Designing a minibinder for 3-isopropylmalate dehydratase

An arginine stands out among the largely nonpolar side chains of this site on 3-isopropylmalate dehydratase from Alcaligenaceae. The binder is a helical protein of 65 residues. All structures here are computed, and every outcome comes from comparing predicted interfaces, with nothing measured.

Target sequence: MTQRHRVWRVGENIDTDALAPGAYMKLDLQAMASHCLENHYPGLAAAIRPGDVLVAGHNFGIGSSREQAAGVLVQLGVKAVVAPSFSGLYFRNAFNLGLLAVVCADADRIPEGSEIEIDTDAAVIRVFASPTRAAGTSHSQDGNAHPDPASARVLACQKIPDFLANMAKAGGLLAQLQQQLAHTTP

Starting binder: MSEKELLKELKELMKNPKIPFRSKKELEKEIRSIKDKKLKVAYLEIVIENARRFKKETDEFLKKQ

A model of the two together, with the target as the first chain:
Amino acid sequence: MTQRHRVWRVGENIDTDALAPGAYMKLDLQAMASHCLENHYPGLAAAIRPGDVLVAGHNFGIGSSREQAAGVLVQLGVKAVVAPSFSGLYFRNAFNLGLLAVVCADADRIPEGSEIEIDTDAAVIRVFASPTRAAGTSHSQDGNAHPDPASARVLACQKIPDFLANMAKAGGLLAQLQQQLAHTTP
Amino acid sequence: MSEKELLKELKELMKNPKIPFRSKKELEKEIRSIKDKKLKVAYLEIVIENARRFKKETDEFLKKQ
Repeated sequence: MTQRHRVWRVGENIDTDALAPGAYMKLDLQAMASHCLENHYPGLAAAIRPGDVLVAGHNFGIGSSREQAAGVLVQLGVKAVVAPSFSGLYFRNAFNLGLLAVVCADADRIPEGSEIEIDTDAAVIRVFASPTRAAGTSHSQDGNAHPDPASARVLACQKIPDFLANMAKAGGLLAQLQQQLAHTTP
Repeated sequence: MSEKELLKELKELMKNPKIPFRSKKELEKEIRSIKDKKLKVAYLEIVIENARRFKKETDEFLKKQ
């Protein structure tokens, strides 16, 4: 039905320089993307595969208005970022470039290595334990034990209006406009 | 609105940081390539409408986060 996405976690206050370091601004986007989050999560840029998602803490994308901070994630194949809050300029750049930005107050309940479904119509994120974690759940080590591995945890997220959701699917604002114009001519 | 008036309005929207245009030069080139005057006016109207709606939708969404 909906796709399941592998989860990579980063912290809170991830700024635009962490995502697209100023030291590499003269590189093309593909080369710059290999340095994305290199000091916050070494090896992440090389490990990301198309369709993966980032889960972050508060204030994702604070700092400058550089489009490259969203562009590098798109270049790496990141489908979405899930966080409790985003910088307003970052949020706008993300949708303009076709990156889905999902506001989820309970994003801290999404473990690294889990899989999620993002249902924008229902405004929920369904969280599934990883196969390795599911095999280990009978050996809970703390008070954060997950439900039975056969069931998904459902987290509410803020409803993304259809206009913005369709923009992300189309690949950004310019792509969406071009699609609309093509449908208005005989 | 006339093509001249629509182009002026688009230039004002391009100055707004809450309306990121990924490639202003490519958009301007695309507009210049449209030879049919009625089609160019329709294209400009759609561009402006979507840009204003983008700002409205993002403003409303971000107030709630």

That arginine is the target's Arg92. Each candidate edits the incumbent, meaning the best binder so far, and is compared with it.

1. Leu62, late in the binder's third helix, rests against target Gly88 and Phe91. What would you anticipate from Leu62 to Pro? A large decline in predicted binding. No reliable pose emerges, probably because proline disrupts the helix and removes a nonpolar contact.

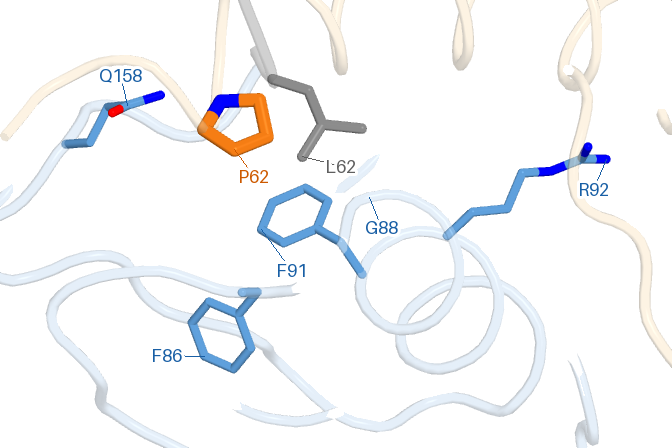
Leu62 to Pro near target Gly88, Phe91 and Arg92, with the old side chain gray, the new one orange and target residues blue. These views use one predicted model apiece and draw its polar contacts as dashes; a bond that most other predictions lack is treated as absent in the text.

2. Phe21, in the binder's second helix, grazes target Glu67 and Asn96. What is the net effect of Phe21 to Tyr? None is predicted. Tyrosine still grazes Glu67, and its hydroxyl apparently adds little.

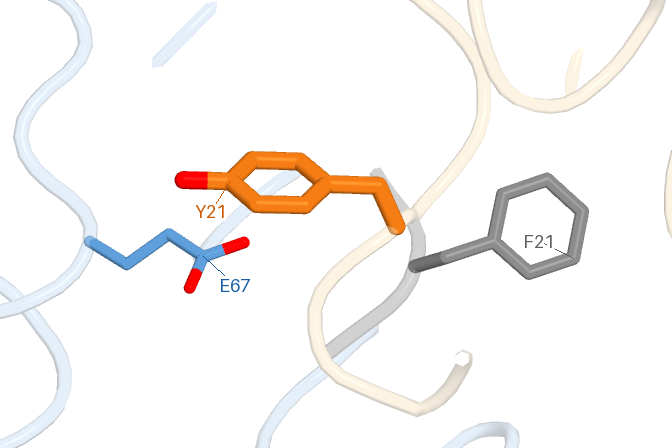
Phe21 to Tyr beside target Glu67.

3. Binder Lys64, in the third helix, only brushes target Gln158. Does Lys64 to Leu reduce affinity? No, predicted affinity holds steady. Leucine makes the same faint contact, suggesting a peripheral position.

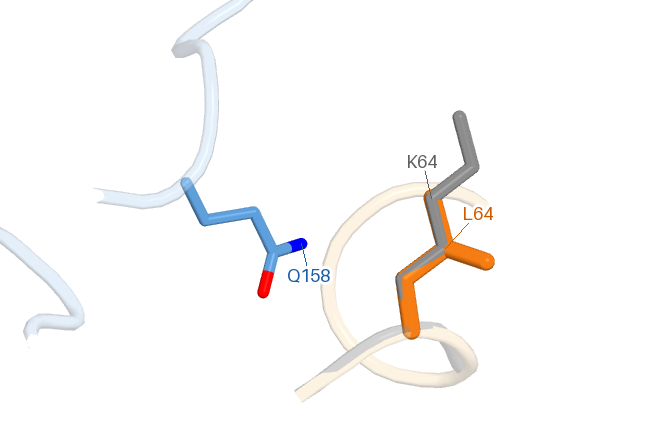
Lys64 to Leu beside target Gln158.

4. Glu30, in the binder's second helix, hydrogen-bonds to target Gln178. Does Glu30 to Phe help, hurt or do neither? It helps in the prediction and becomes the incumbent. The ring finds no stable partner, though binder Phe54 gains contact with target Phe163. The contacts leave the improvement largely unexplained.

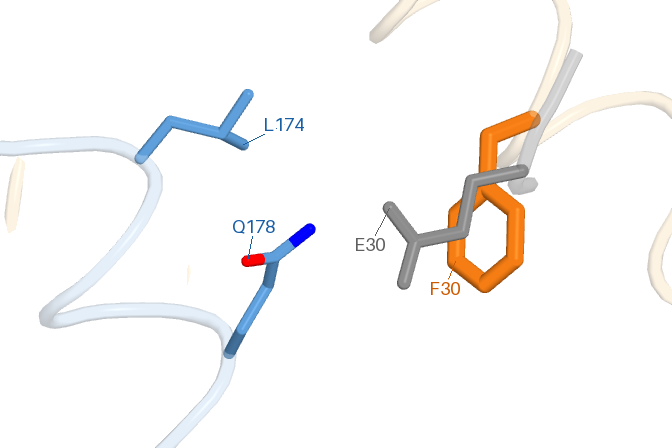
Glu30 to Phe near target Leu174 and Gln178.

5. Arg22, in the same binder helix, lies against target Leu97. What would you expect from Arg22 to Ser? Predicted binding improves, and the edit is kept. Serine lightly touches target Glu67, Asn96, Leu97 and Leu174. A small, uncharged residue may fit more easily beside these leucines.

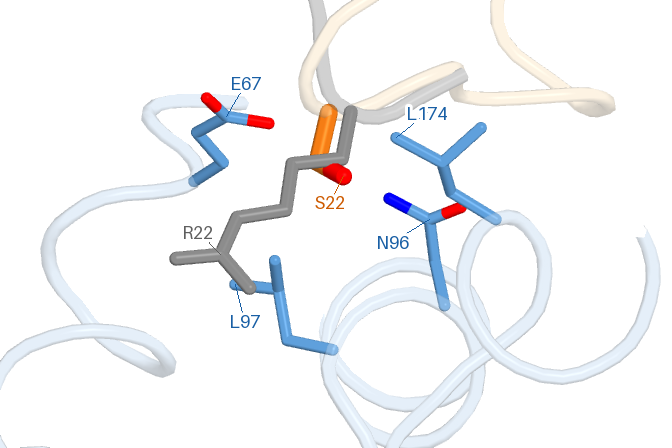
Arg22 to Ser among target Glu67, Asn96, Leu97 and Leu174.

6. Gln65, the binder's last residue, contacts target Ser85 and Val103 and hydrogen-bonds to the backbone of Phe86. What is the net effect of Gln65 to Ala? A loss in predicted binding. Alanine merely skims target Gln158, and likely lacks the reach and amide needed to secure this end.

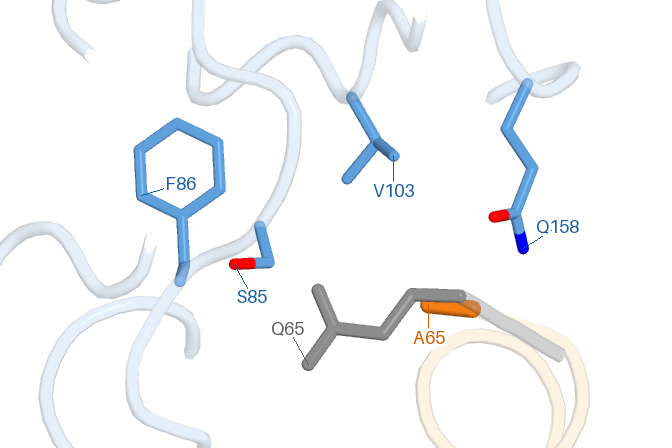
Gln65 to Ala near target Ser85, Phe86, Val103 and Gln158.

7. Leu7, in the binder's first helix, has no lasting contact with the target. Does Leu7 to Arg reduce affinity? No, computed affinity stays level. Arginine also lies outside the interface, and new hydrogen bonds from binder Pro20 and Ser22 to target Asn96 bring no evident gain.

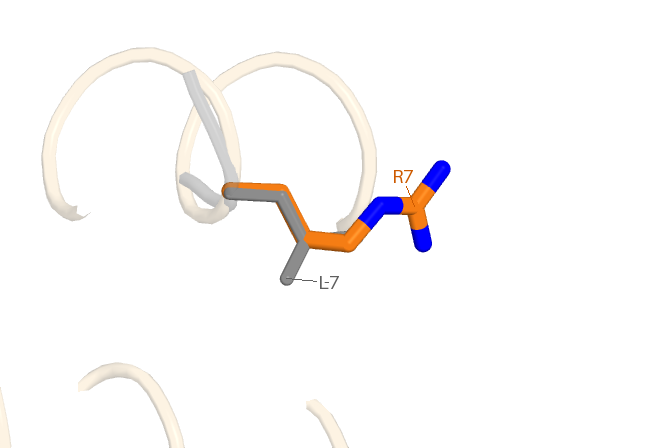
Leu7 to Arg, with no target residue close enough to be drawn.

8. Tyr43, in the binder's third helix, touches target Leu181 and Thr184 and hydrogen-bonds to Thr185. How would you rate Tyr43 to Phe? It is predicted to help, giving a new incumbent. The ring now meets target Leu177 and Leu181, while binder Phe30 reaches Gln178. Shedding the hydroxyl plausibly lets the ring settle onto the leucines.

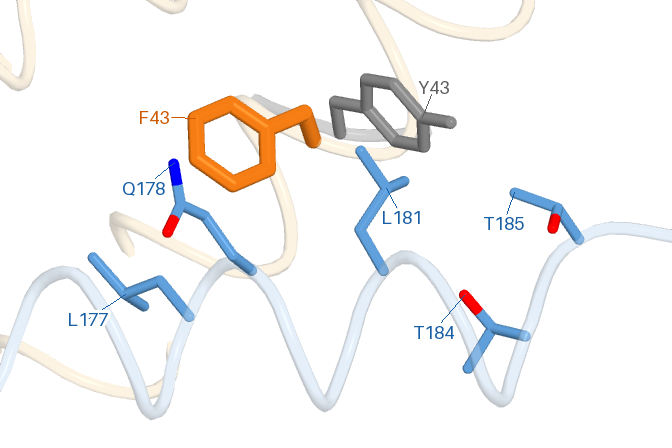
Tyr43 to Phe near target Leu177, Leu181, Thr184 and Thr185.

9. Binder Phe21 now leans on target Leu173. What would you anticipate from Phe21 to Asn? A decline in predicted binding. The binder's backbone at positions 21 and 22 hydrogen-bonds to target Glu67, but gives up its bonds to Asn96. That exchange may not repay the lost nonpolar contact.

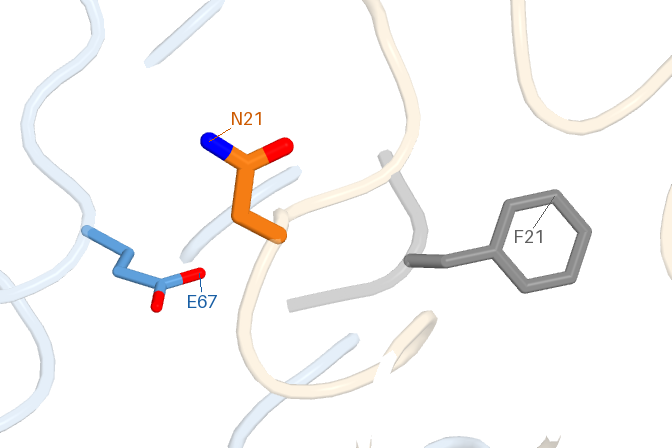
Phe21 to Asn beside target Glu67, with the old binder laid onto the new pose.

10. Leu27, in the binder's second helix, touches target Leu174. In its third helix, Arg53 meets target Phe163, and Glu57 meets Pro161, Phe163 and Leu164. What is the net effect of Leu27 to Val, Arg53 to Met and Glu57 to Val together? A large predicted loss. All three keep their partners, though binder Ile46 leaves target Leu181 and binder Phe61 leaves Lys159. Valine's poor fit in helices could contribute, but no single edit can be blamed.

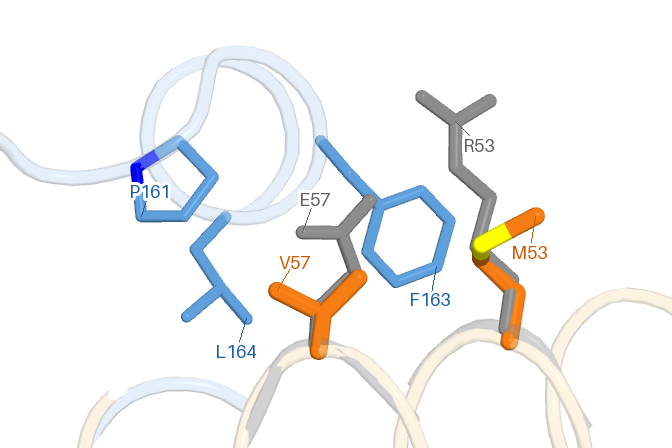
Glu57 to Val and Arg53 to Met near target Pro161, Phe163 and Leu164.

11. Thr58, in the binder's third helix, contacts target Phe91, Arg92 and Leu164 and hydrogen-bonds to Arg92. Does Thr58 to Ser reduce affinity? No, modelled affinity is about the same. Serine retains only the packing against Arg92, so threonine's other contacts seem dispensable here.

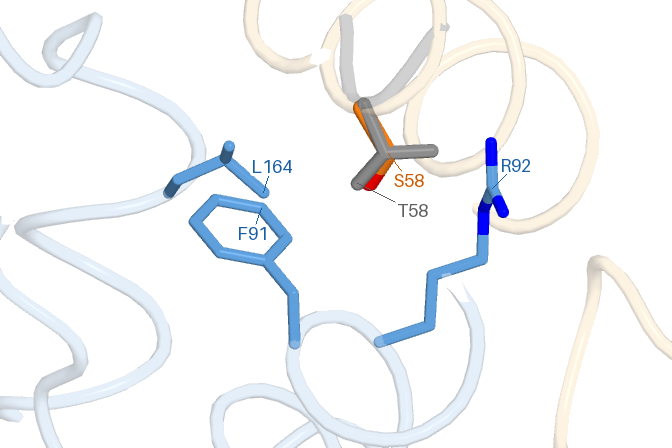
Thr58 to Ser near target Phe91, Arg92 and Leu164.

12. Binder Phe21 still rests on target Leu173. Does Phe21 to Lys help, hurt or do neither? It helps in the prediction and is carried forward. The backbone at positions 21 and 22 bonds to target Glu67, and binder Pro20 shifts from Arg92 toward Glu67 and Leu97. Asparagine made the same backbone bonds yet fared worse, so they cannot be the whole explanation. Lysine's positive charge may suit Glu67, although no salt bridge appears.

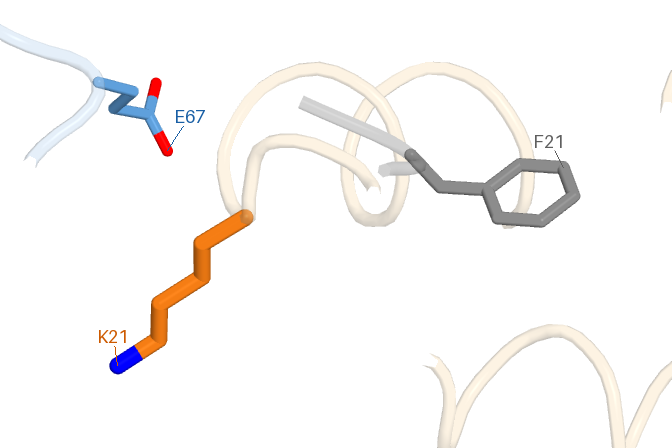
Phe21 to Lys beside target Glu67, with the old binder laid onto the new pose.

13. Ala42, in the binder's third helix, just reaches target Leu181. What would you expect from Ala42 to Leu? Predicted binding declines. Leucine presses against target Leu181 and Thr184, and binder Phe30 also reaches Leu181. These added contacts do not explain the loss, though crowding is possible.

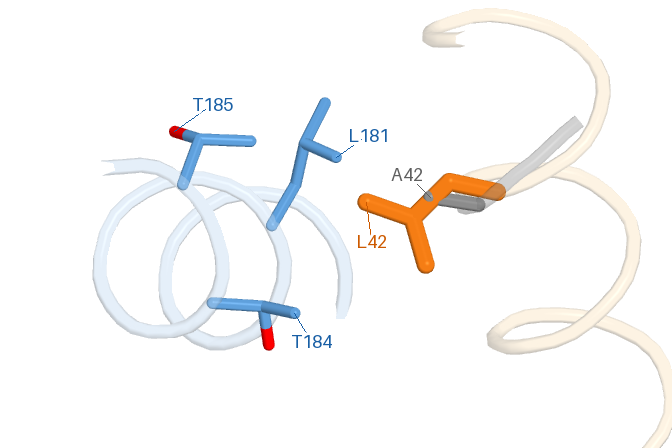
Ala42 to Leu near target Leu181, Thr184 and Thr185.

14. Glu26, in the binder's second helix, skims target Leu174. In its third helix, Ala42 brushes target Leu181 and Val47 sits against Leu177. What is the net effect of Glu26 to Ala, Ala42 to Leu and Val47 to Ala together? A predicted gain, and all three edits are kept. Leu42 rests on Leu181, both alanines keep their predecessors' partners, and binder Lys18 moves away from the like charge of target Arg92. Since Leu42 alone fared worse, the smaller residues may make room for it or help independently.

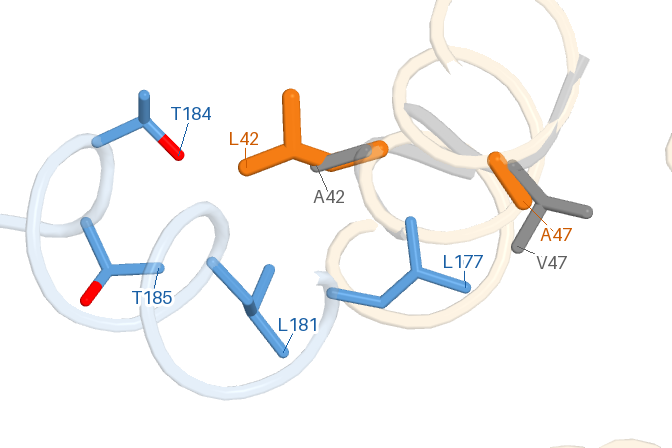
Ala42 to Leu and Val47 to Ala near target Leu177, Leu181 and Thr184.

15. Binder Glu57 lies across target Pro161, Phe163 and Leu164. Does Glu57 to Gln reduce affinity? No, predicted affinity seems steady, and the incumbent stays. Glutamine touches the same residues, suggesting that shape matters more than charge here.

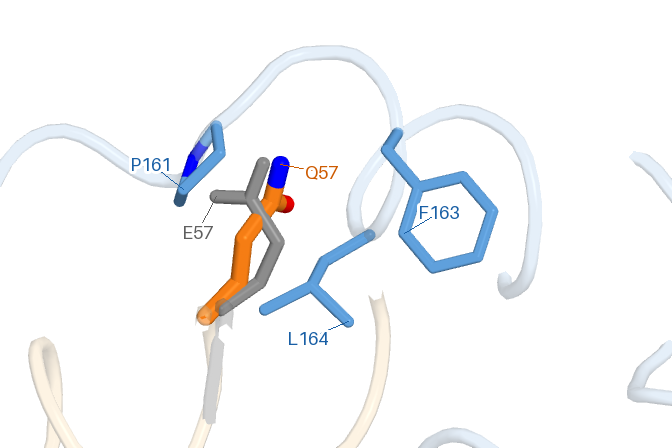
Glu57 to Gln near target Pro161, Phe163 and Leu164.

The best design is candidate 14, with a confidently modelled interface and predicted binding far better than the start's. It carries Lys21, Ser22, Ala26, Phe30, Leu42, Phe43 and Ala47.

Final binder: MSEKELLKELKELMKNPKIPKSSKKALEKFIRSIKDKKLKVLFLEIAIENARRFKKETDEFLKKQ

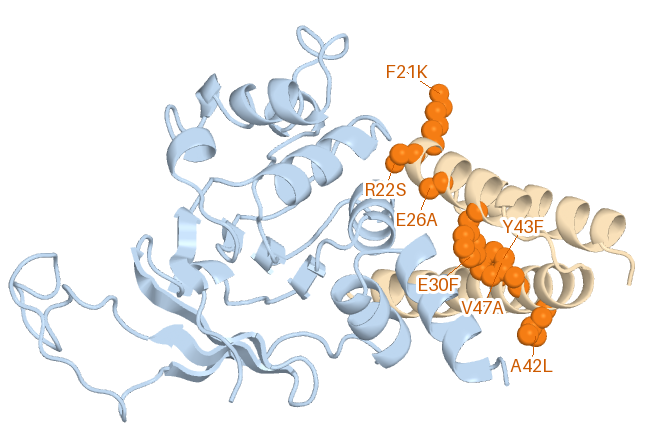
The final complex, with the target pale blue, the binder pale orange and side chains that differ from the start as orange spheres.

The predictions favor an intact third helix spanning two nonpolar patches. At one, binder Phe54, Phe61 and Leu62 cover the surface around target Phe91 and Leu164, while Asp59 forms a salt bridge with Arg92. Of these binder positions, only 62 was tested. At the other, binder Phe30, Leu42 and Phe43 gather around target Leu177 and Leu181, with phenylalanine preferred to tyrosine at 43.

Near target Glu67, the predictions favor lysine at binder position 21 and a small serine at 22. They also favor keeping glutamine at 65 to reach the target's backbone. They disfavor proline at 62, asparagine at 21, leucine at 42 without its companion edits, and the combination of Val27, Met53 and Val57.